# Nanobody replacements against an archaeal N-acetyltransferase

The target is an archaeal N-acetyltransferase, or possibly one domain of it: MDEKVLHIGDEFLIRLAKGKYAHLEYHISADALYIDSTFVPDEYRGQGLADILTKAVIEYAKENNLKTVPVCSYAKLFFERHPEYQNLL

The starting nanobody, numbered sequentially along its chain, is: QVQLQESGGGLVQAGGSLRLSCAASGNTDGLETLGWYRQAPGKEREFVAAIDDDGTPFYADSVKGRFTISRDNAKNTVYLQMNSLKPEDTAVYYCASFDPDYWGQGTQVTVSS

The two are predicted to dock like this:
Amino acid sequence: MDEKVLHIGDEFLIRLAKGKYAHLEYHISADALYIDSTFVPDEYRGQGLADILTKAVIEYAKENNLKTVPVCSYAKLFFERHPEYQNLL
Amino acid sequence: QVQLQESGGGLVQAGGSLRLSCAASGNTDGLETLGWYRQAPGKEREFVAAIDDDGTPFYADSVKGRFTISRDNAKNTVYLQMNSLKPEDTAVYYCASFDPDYWGQGTQVTVSS
Repeated sequence: MDEKVLHIGDEFLIRLAKGKYAHLEYHISADALYIDSTFVPDEYRGQGLADILTKAVIEYAKENNLKTVPVCSYAKLFFERHPEYQNLL
Repeated sequence: QVQLQESGGGLVQAGGSLRLSCAASGNTDGLETLGWYRQAPGKEREFVAAIDDDGTPFYADSVKGRFTISRDNAKNTVYLQMNSLKPEDTAVYYCASFDPDYWGQGTQVTVSS
């Protein structure tokens, strides 16, 4: 399954079905990108979609020379599980 | 290759309304999401609104309740209805696609006080 990640406004999104999106919301303040929320519809959980969204926003932060601040619980756990990304904190 | 062509910009008084159109042409297969950005003089370009091919809209907080995005898939055209216009809405409005990223030439909207 090819996941197409969309960057619309201050969100990264994956379209799952008609009218159904997984999404990650962020904001930028003072040279840092804050990962504010992550949502995956219940029937699509357990498929790595939130990881895909989190990796997308981290790459965006990297491209813009921003540190990342995991605000939502999923993002905090992501950095705990993925030491290879901790240099961006 | 996709071309995006905006129309409908102009001068309008505060409190007025304007409707922008964006026609997509060329290899438009796979253009799922289309929308609008704007750039005011001396400001960074900012997101305004987008709509997918199912009609699901997305709006920036600054325009919610005043702007309505809609789409005619048969014409490959997206519309932005702008109501209750304010001088701070003055900008060049760009039609854009989202993955792949194509951009229109822009259309000027000027809201006089």

All structures and binding effects described here are computed predictions, not measurements.

## Glutamate 32 to tyrosine, aspartate 99 to glutamate

With these replacements in CDR1 and CDR3, predicted affinity is lower than for the starting design, our first template. Binder Glu32 forms a salt bridge with target Arg15, which tyrosine only grazes, and binder Asp52 and Asp54 lose their bridges to that arginine too. Glu99 reaches target Leu6 but gives up a backbone hydrogen bond to target Lys4. The lost charge pairing is a plausible cause.

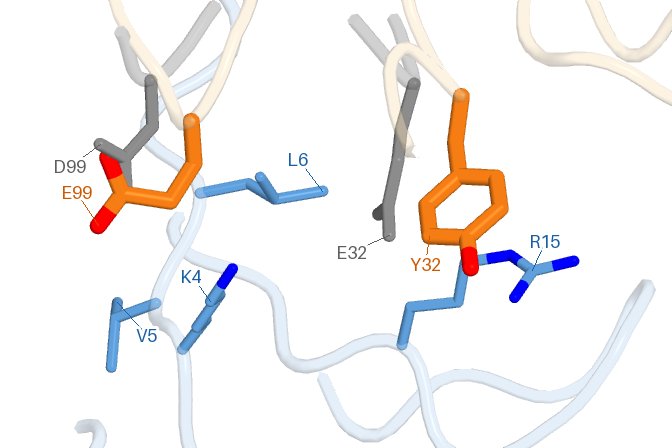
Glutamate 32 to tyrosine and aspartate 99 to glutamate near target Lys4, Leu6 and Arg15, with old side chains gray, new ones orange and target residues blue. Throughout, dashed lines are the polar contacts of just the one model drawn; only those that persist from model to model count as bonds in the text.

## Glycine 30 to aspartate, aspartate 54 to tryptophan

Predicted affinity is about the same, so the template stays. In CDR2, Trp54 trades a salt bridge with target Arg15 for packing against Arg15 and Ala17, and still meets Lys18. Asp30 makes no lasting contact. The added surface may offset the missing charge.

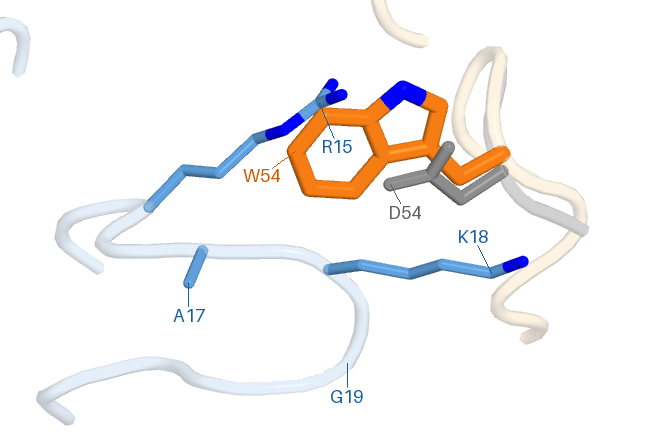
Aspartate 54 to tryptophan, with target Arg15, Ala17 and Lys18.

## Phenylalanine 58 to tyrosine, phenylalanine 98 to aspartate

By the model, this mutant is far less likely to bind. In the template, both phenylalanines, in CDR2 and CDR3, rest on target Ile8, and Phe58 also covers target Leu13 and Tyr21. The mutant has no reliable docked position. Burying polar groups on this hydrophobic strand surface is probably costly, though either replacement could be responsible.

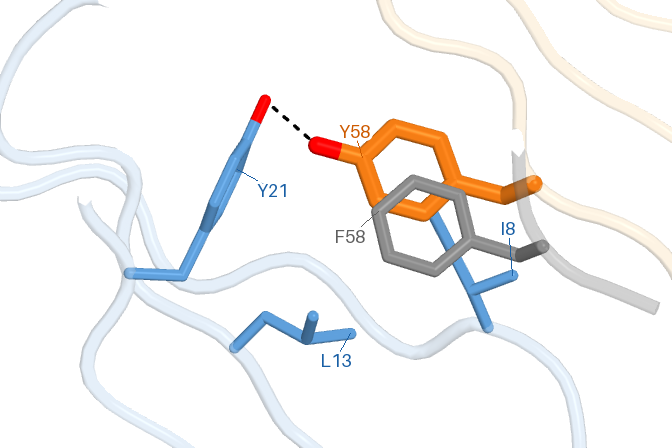
Phenylalanine 58 to tyrosine, with target Ile8, Leu13 and Tyr21.

## Glutamate 32 to tyrosine

Made alone, this replacement gives lower predicted affinity. The salt bridge to target Arg15 disappears, and the ring finds no stable contact in return. Binder Asp52 also stops packing on Arg15, and Asp99 loses its hydrogen bond to target Lys4. In this template, tyrosine seems to offer nothing for the charge it removes.

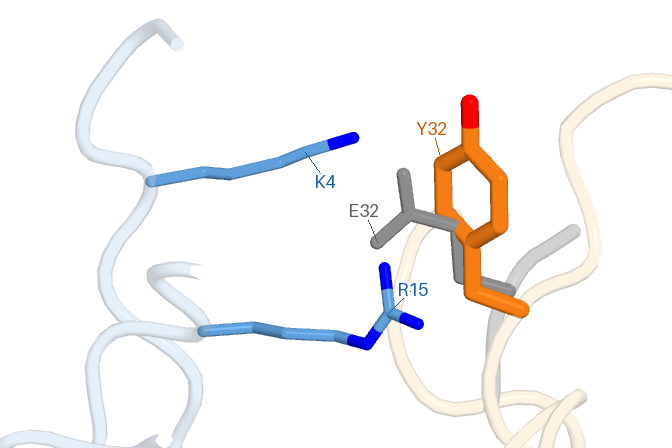
Glutamate 32 to tyrosine, with target Lys4 and Arg15.

## Aspartate 52 to isoleucine

The model rates this CDR2 mutant less likely to bind. Binder Asp52 both pairs with target Arg15 and hydrogen-bonds to target Tyr21. Isoleucine can do neither, and lies against target Ile8 and Tyr21 instead. Binder Asp54 picks up a bond to Tyr21, but Phe58 loses its contact there. Hydrophobic packing appears a poor substitute for this carboxylate.

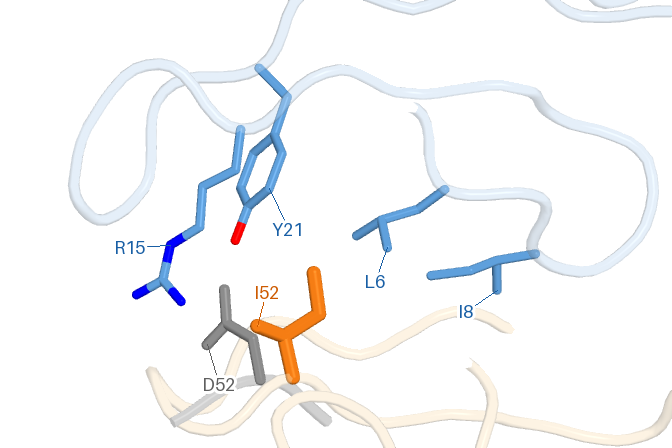
Aspartate 52 to isoleucine, with target Ile8, Arg15 and Tyr21.

## Aspartate 29 to glutamate, aspartate 99 to phenylalanine

These replacements leave predicted affinity essentially unchanged, and neither is kept. Binder position 29 stays clear of the target. Phe99 adds packing on target Leu6 and preserves the backbone hydrogen bond to Lys4, a kind of bond that needs no particular side chain.

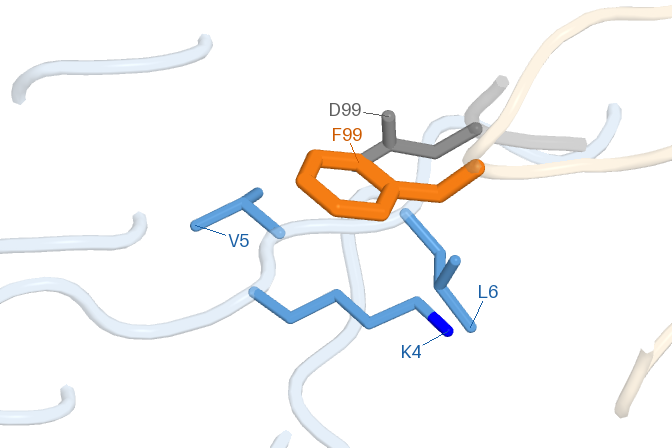
Aspartate 99 to phenylalanine, with target Lys4, Val5 and Leu6.

## Glycine 30 to valine

The mutant is about as likely to bind as the template, by the model, and is set aside. Binder Gly30 only brushes target Lys4, and valine makes no steady contact, so this CDR1 position seems peripheral.

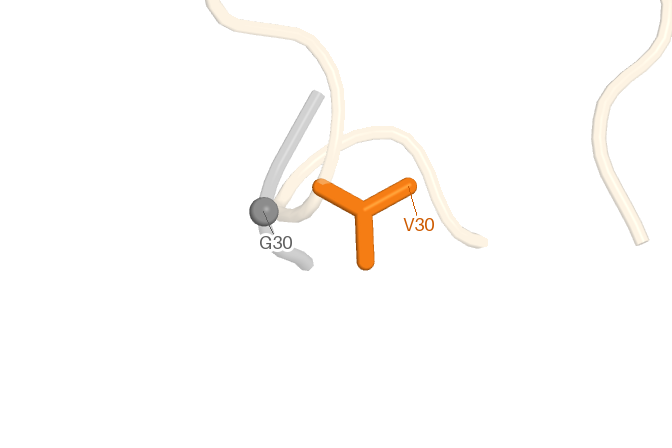
Glycine 30 to valine, with no target residue close enough to draw.

## Proline 100 to lysine

Predicted affinity is higher, and this mutant becomes the template. The contacts do not explain the gain: neither residue engages the target, and neighboring binder Asp99 even loses its backbone bond to target Lys4 in this structure. Removing proline's rigid ring might let CDR3 settle differently, but that is conjecture.

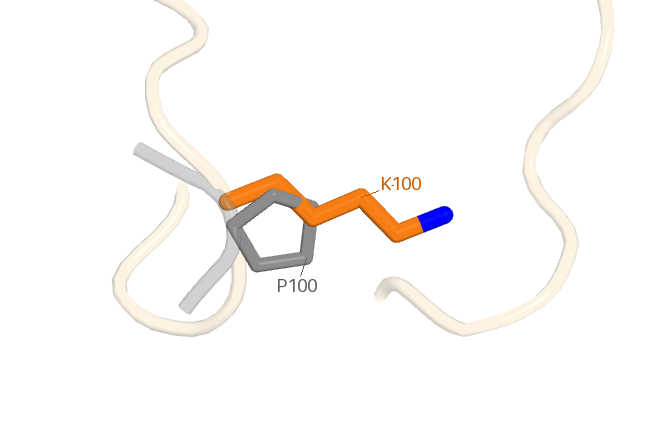
Proline 100 to lysine, with no target residue close enough to draw.

## Aspartate 53 to asparagine, phenylalanine 58 to tyrosine

This CDR2 pair makes binding much less likely, according to the model, which cannot place the mutant with confidence. Asparagine removes the charge that pairs binder Asp53 with target Arg15, while tyrosine adds a hydroxyl to the ring lying on target Ile8 and Leu13. Either could do the damage.

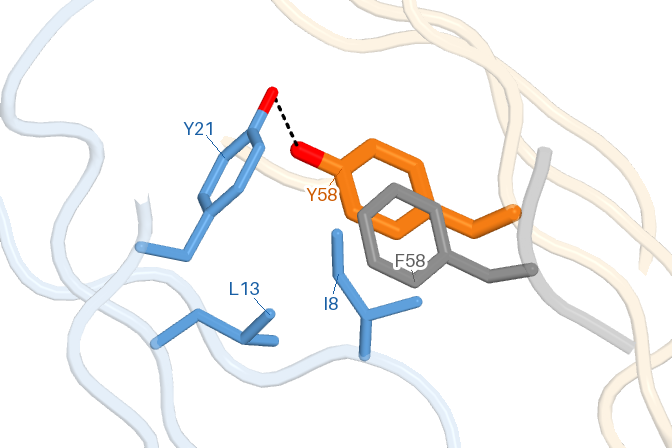
Phenylalanine 58 to tyrosine, with target Ile8, Leu13 and Tyr21.

## Threonine 56 to proline

Predicted affinity falls sharply. Binder Thr56 only skims target Gly19 and Tyr21, yet the mutant yields no trustworthy complex. Proline restricts the backbone and lacks an amide hydrogen, so it may distort CDR2, which carries much of the interface.

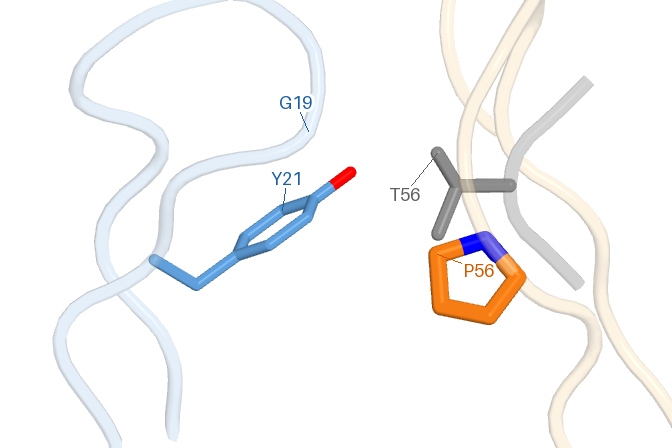
Threonine 56 to proline, with target Gly19 and Tyr21.

## Glutamate 32 to tyrosine, aspartate 54 to alanine

Together these give higher predicted affinity, and both enter the template. Tyr32 now packs against target Arg15, while Ala54 keeps the contact with target Lys18, joined by binder Asp53. Positions 32, 52 and 54 all lose their salt bridges to Arg15, leaving only that of Asp53.

Tyrosine alone was unfavorable in the starting design, so its value appears to depend on context. Perhaps thinning the crowd of acids around one arginine lets the ring settle against it. Alanine is not tested alone, so the credit belongs to the pair.

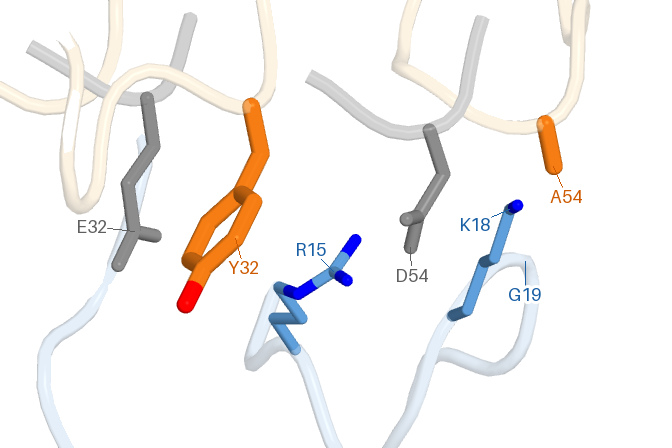
Glutamate 32 to tyrosine and aspartate 54 to alanine, with target Arg15, Lys18 and Gly19.

## Threonine 33 to valine, aspartate 99 to glutamate

The model finds no real change in the likelihood of binding, and the template stands. In CDR1, Val33 turns threonine's glancing contact with target Ile8 into proper packing, without evident benefit. The backbone bond from binder position 99 to target Lys4, present again in this template, survives.

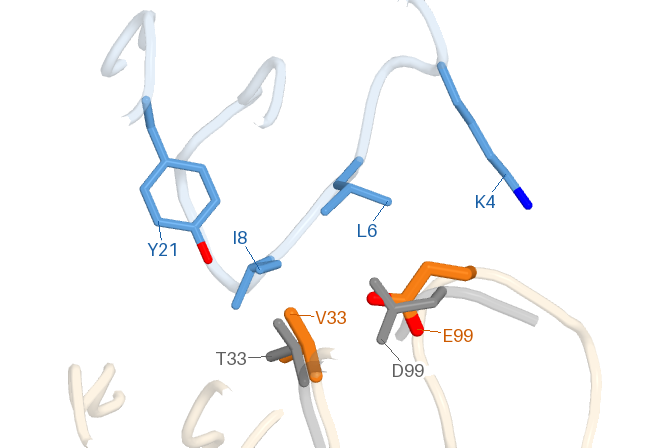
Threonine 33 to valine and aspartate 99 to glutamate, with target Lys4, Leu6, Ile8 and Tyr21.

## Tyrosine 32 to aspartate, aspartate 99 to serine

Here predicted affinity is much lower. Asp32 hardly reaches target Arg15, where tyrosine packed, and binder Asp53 slips off target Lys18. Ser99 keeps the backbone bond to target Lys4, which casts suspicion on position 32 without isolating it. Aspartate may be too short to pair with the arginine as glutamate did.

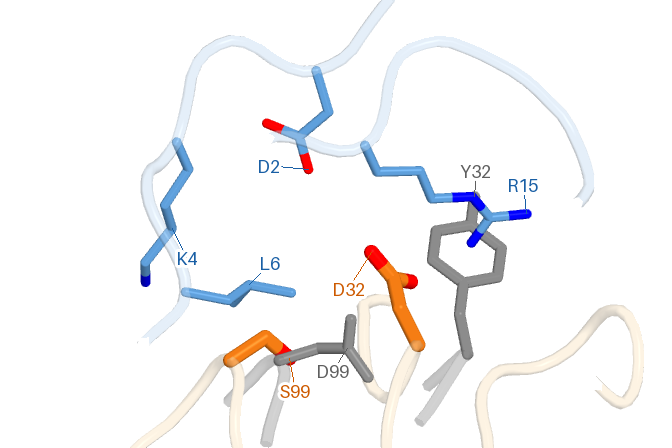
Tyrosine 32 to aspartate and aspartate 99 to serine, with target Lys4, Leu6 and Arg15.

## Tyrosine 32 to glutamine, aspartate 52 to valine

This mutant is far less likely to bind, by the model, and has no dependable binding mode. It removes both the ring on target Arg15 and the carboxylate bonded to target Tyr21. The result agrees with isoleucine at 52, although glutamine may contribute.

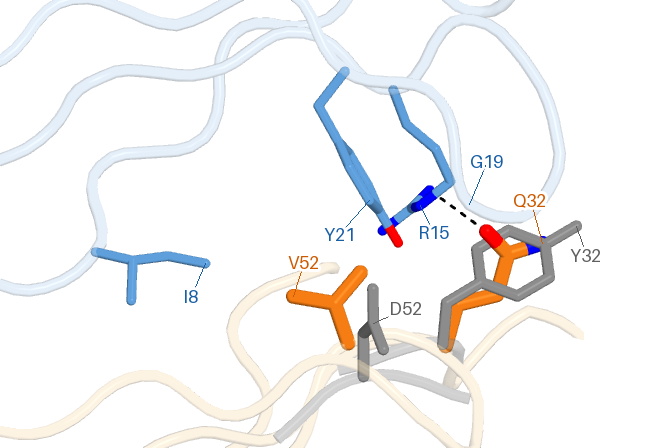
Tyrosine 32 to glutamine and aspartate 52 to valine, with target Arg15 and Tyr21.

## Threonine 33 to aspartate, threonine 56 to histidine

A large drop in predicted affinity follows. Asp33 gains a salt bridge with target Arg15 and a hydrogen bond to Tyr21, but binder Asp52 loses its own bond to Tyr21, and Ala54 leaves target Lys18. His56 brushes target Glu11 instead of Gly19. Attractive new contacts may simply be displacing more useful ones.

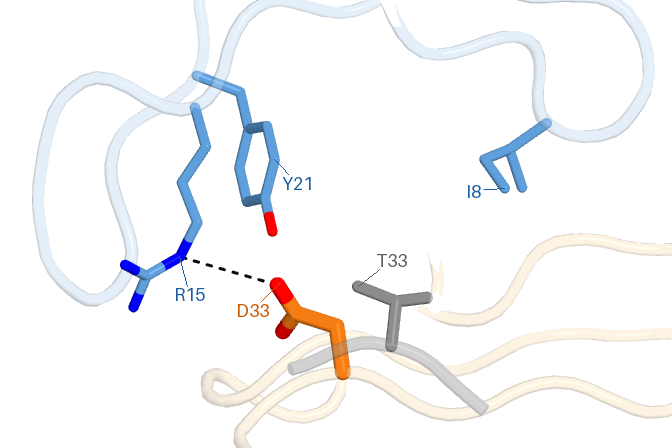
Threonine 33 to aspartate, with target Ile8, Arg15 and Tyr21.

## Threonine 56 to isoleucine, aspartate 99 to glutamate

The model judges this mutant more likely to bind, making it the new template. Ile56 packs on target Gly19, which threonine only skimmed; glycine has no side chain, so a nonpolar group can lie close to its backbone. Glu99 keeps the bond to target Lys4 and adds packing on Leu6. Glu99 brought no gain in earlier pairs, which points toward isoleucine, but neither is tested alone.

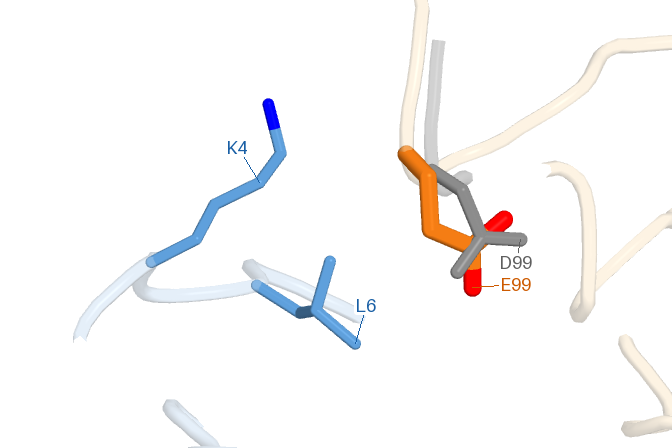
Aspartate 99 to glutamate, with target Lys4 and Leu6.

## Aspartate 52 to leucine, aspartate 53 to glutamate

Predicted affinity is far lower with this pair. Leu52 touches target Tyr21 but cannot hydrogen-bond to it. Glu53 preserves the bridge to target Arg15 but loses Lys18, and binder Ala54 and Ile56 come away from target Lys18 and Gly19. The larger side chains may push CDR2 off this target loop.

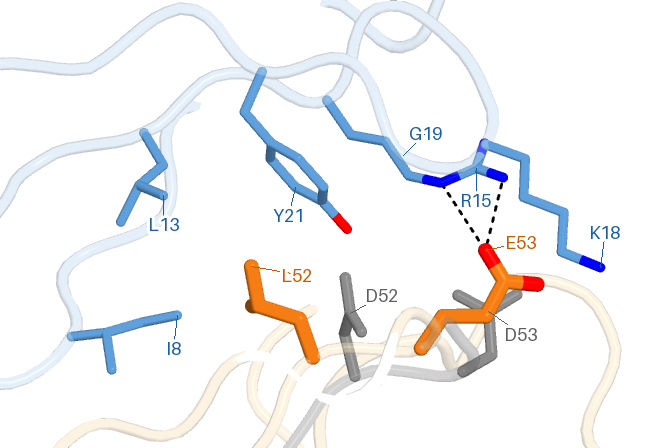
Aspartate 52 to leucine and aspartate 53 to glutamate, with target Arg15, Lys18, Gly19 and Tyr21.

## Phenylalanine 58 to tyrosine, glutamate 99 to glycine

Binding becomes much less likely in the model. Tyr58 still covers target Ile8 and Leu13 and also reaches Glu11, but binder Asp52, Ala54 and Ile56 lose their contacts, with Asp53 taking over the bond to target Tyr21. Gly99 gives up target Leu6. Every mutant carrying Tyr58 fares badly, suggesting that the hydroxyl fits poorly, although a second replacement always accompanies it.

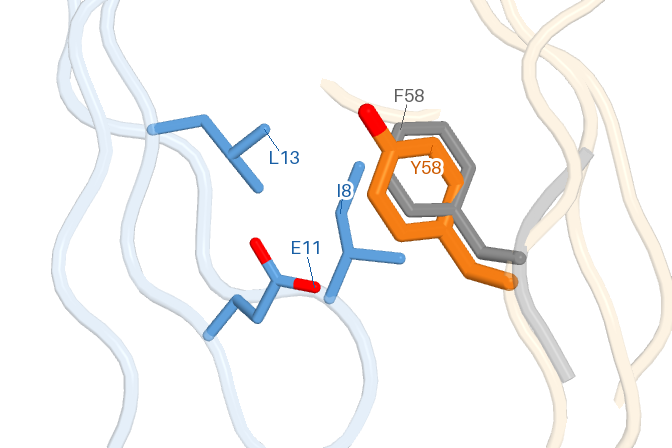
Phenylalanine 58 to tyrosine, with target Ile8, Glu11 and Leu13.

## Aspartate 53 to lysine

Reversing this charge lowers predicted affinity, and the template is retained. Binder Asp53 pairs with target Arg15 and packs on Lys18, whereas lysine makes no lasting contact, probably repelled by both. Binder Glu99 picks up a bridge to Arg15, and binder Asp61 no longer sits near the like charge of target Asp10, but these apparently do not compensate.

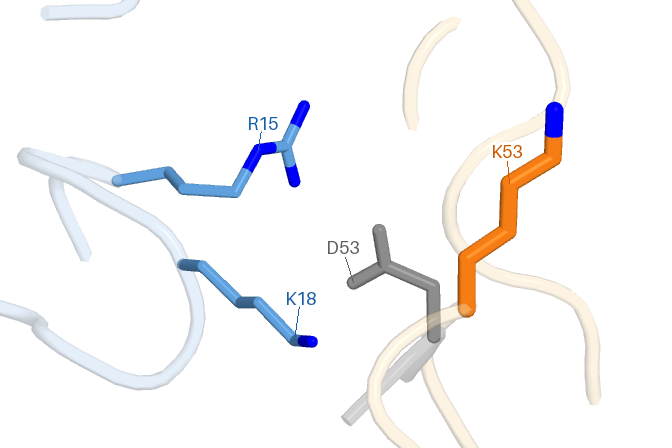
Aspartate 53 to lysine, with target Arg15 and Lys18.

## The resulting design

The best design carries glutamate 32 to tyrosine, aspartate 54 to alanine, threonine 56 to isoleucine, aspartate 99 to glutamate and proline 100 to lysine. Its predicted affinity is far higher than the starting design's, and its interface is modelled with confidence.

Its sequence is: QVQLQESGGGLVQAGGSLRLSCAASGNTDGLYTLGWYRQAPGKEREFVAAIDDAGIPFYADSVKGRFTISRDNAKNTVYLQMNSLKPEDTAVYYCASFEKDYWGQGTQVTVSS

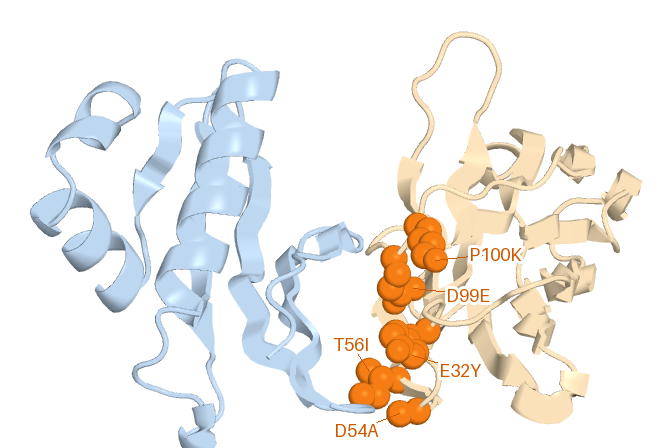
The whole final complex, with the target pale blue, the binder pale orange and the side chains that differ from the start as orange spheres.

## What this target wants

The predictions favor hydrophobic cover for target Ile8 and its neighbors, supplied by binder Phe58, Phe98 and framework Phe47. Beside that patch, they favor two short acids: binder Asp52 to hydrogen-bond with target Tyr21, and Asp53 to pair with target Arg15.

More salt bridges are not necessarily better. The preferred arrangement combines binder Tyr32 against target Arg15 with a small, neutral Ala54 against target Lys18. At the edges, the model favors binder Ile56 on target Gly19 together with Glu99 on target Leu6, and lysine over proline at 100 for reasons that remain unclear. Binder positions 29 and 30 seem tolerant.

The predictions argue against aliphatic side chains at binder position 52, a positive charge at 53 and proline at 56. On the evidence of paired replacements only, they also discourage tyrosine at 58, aspartate at 32, 33 or 98, and changes that pull CDR2 away from target Lys18 and Gly19.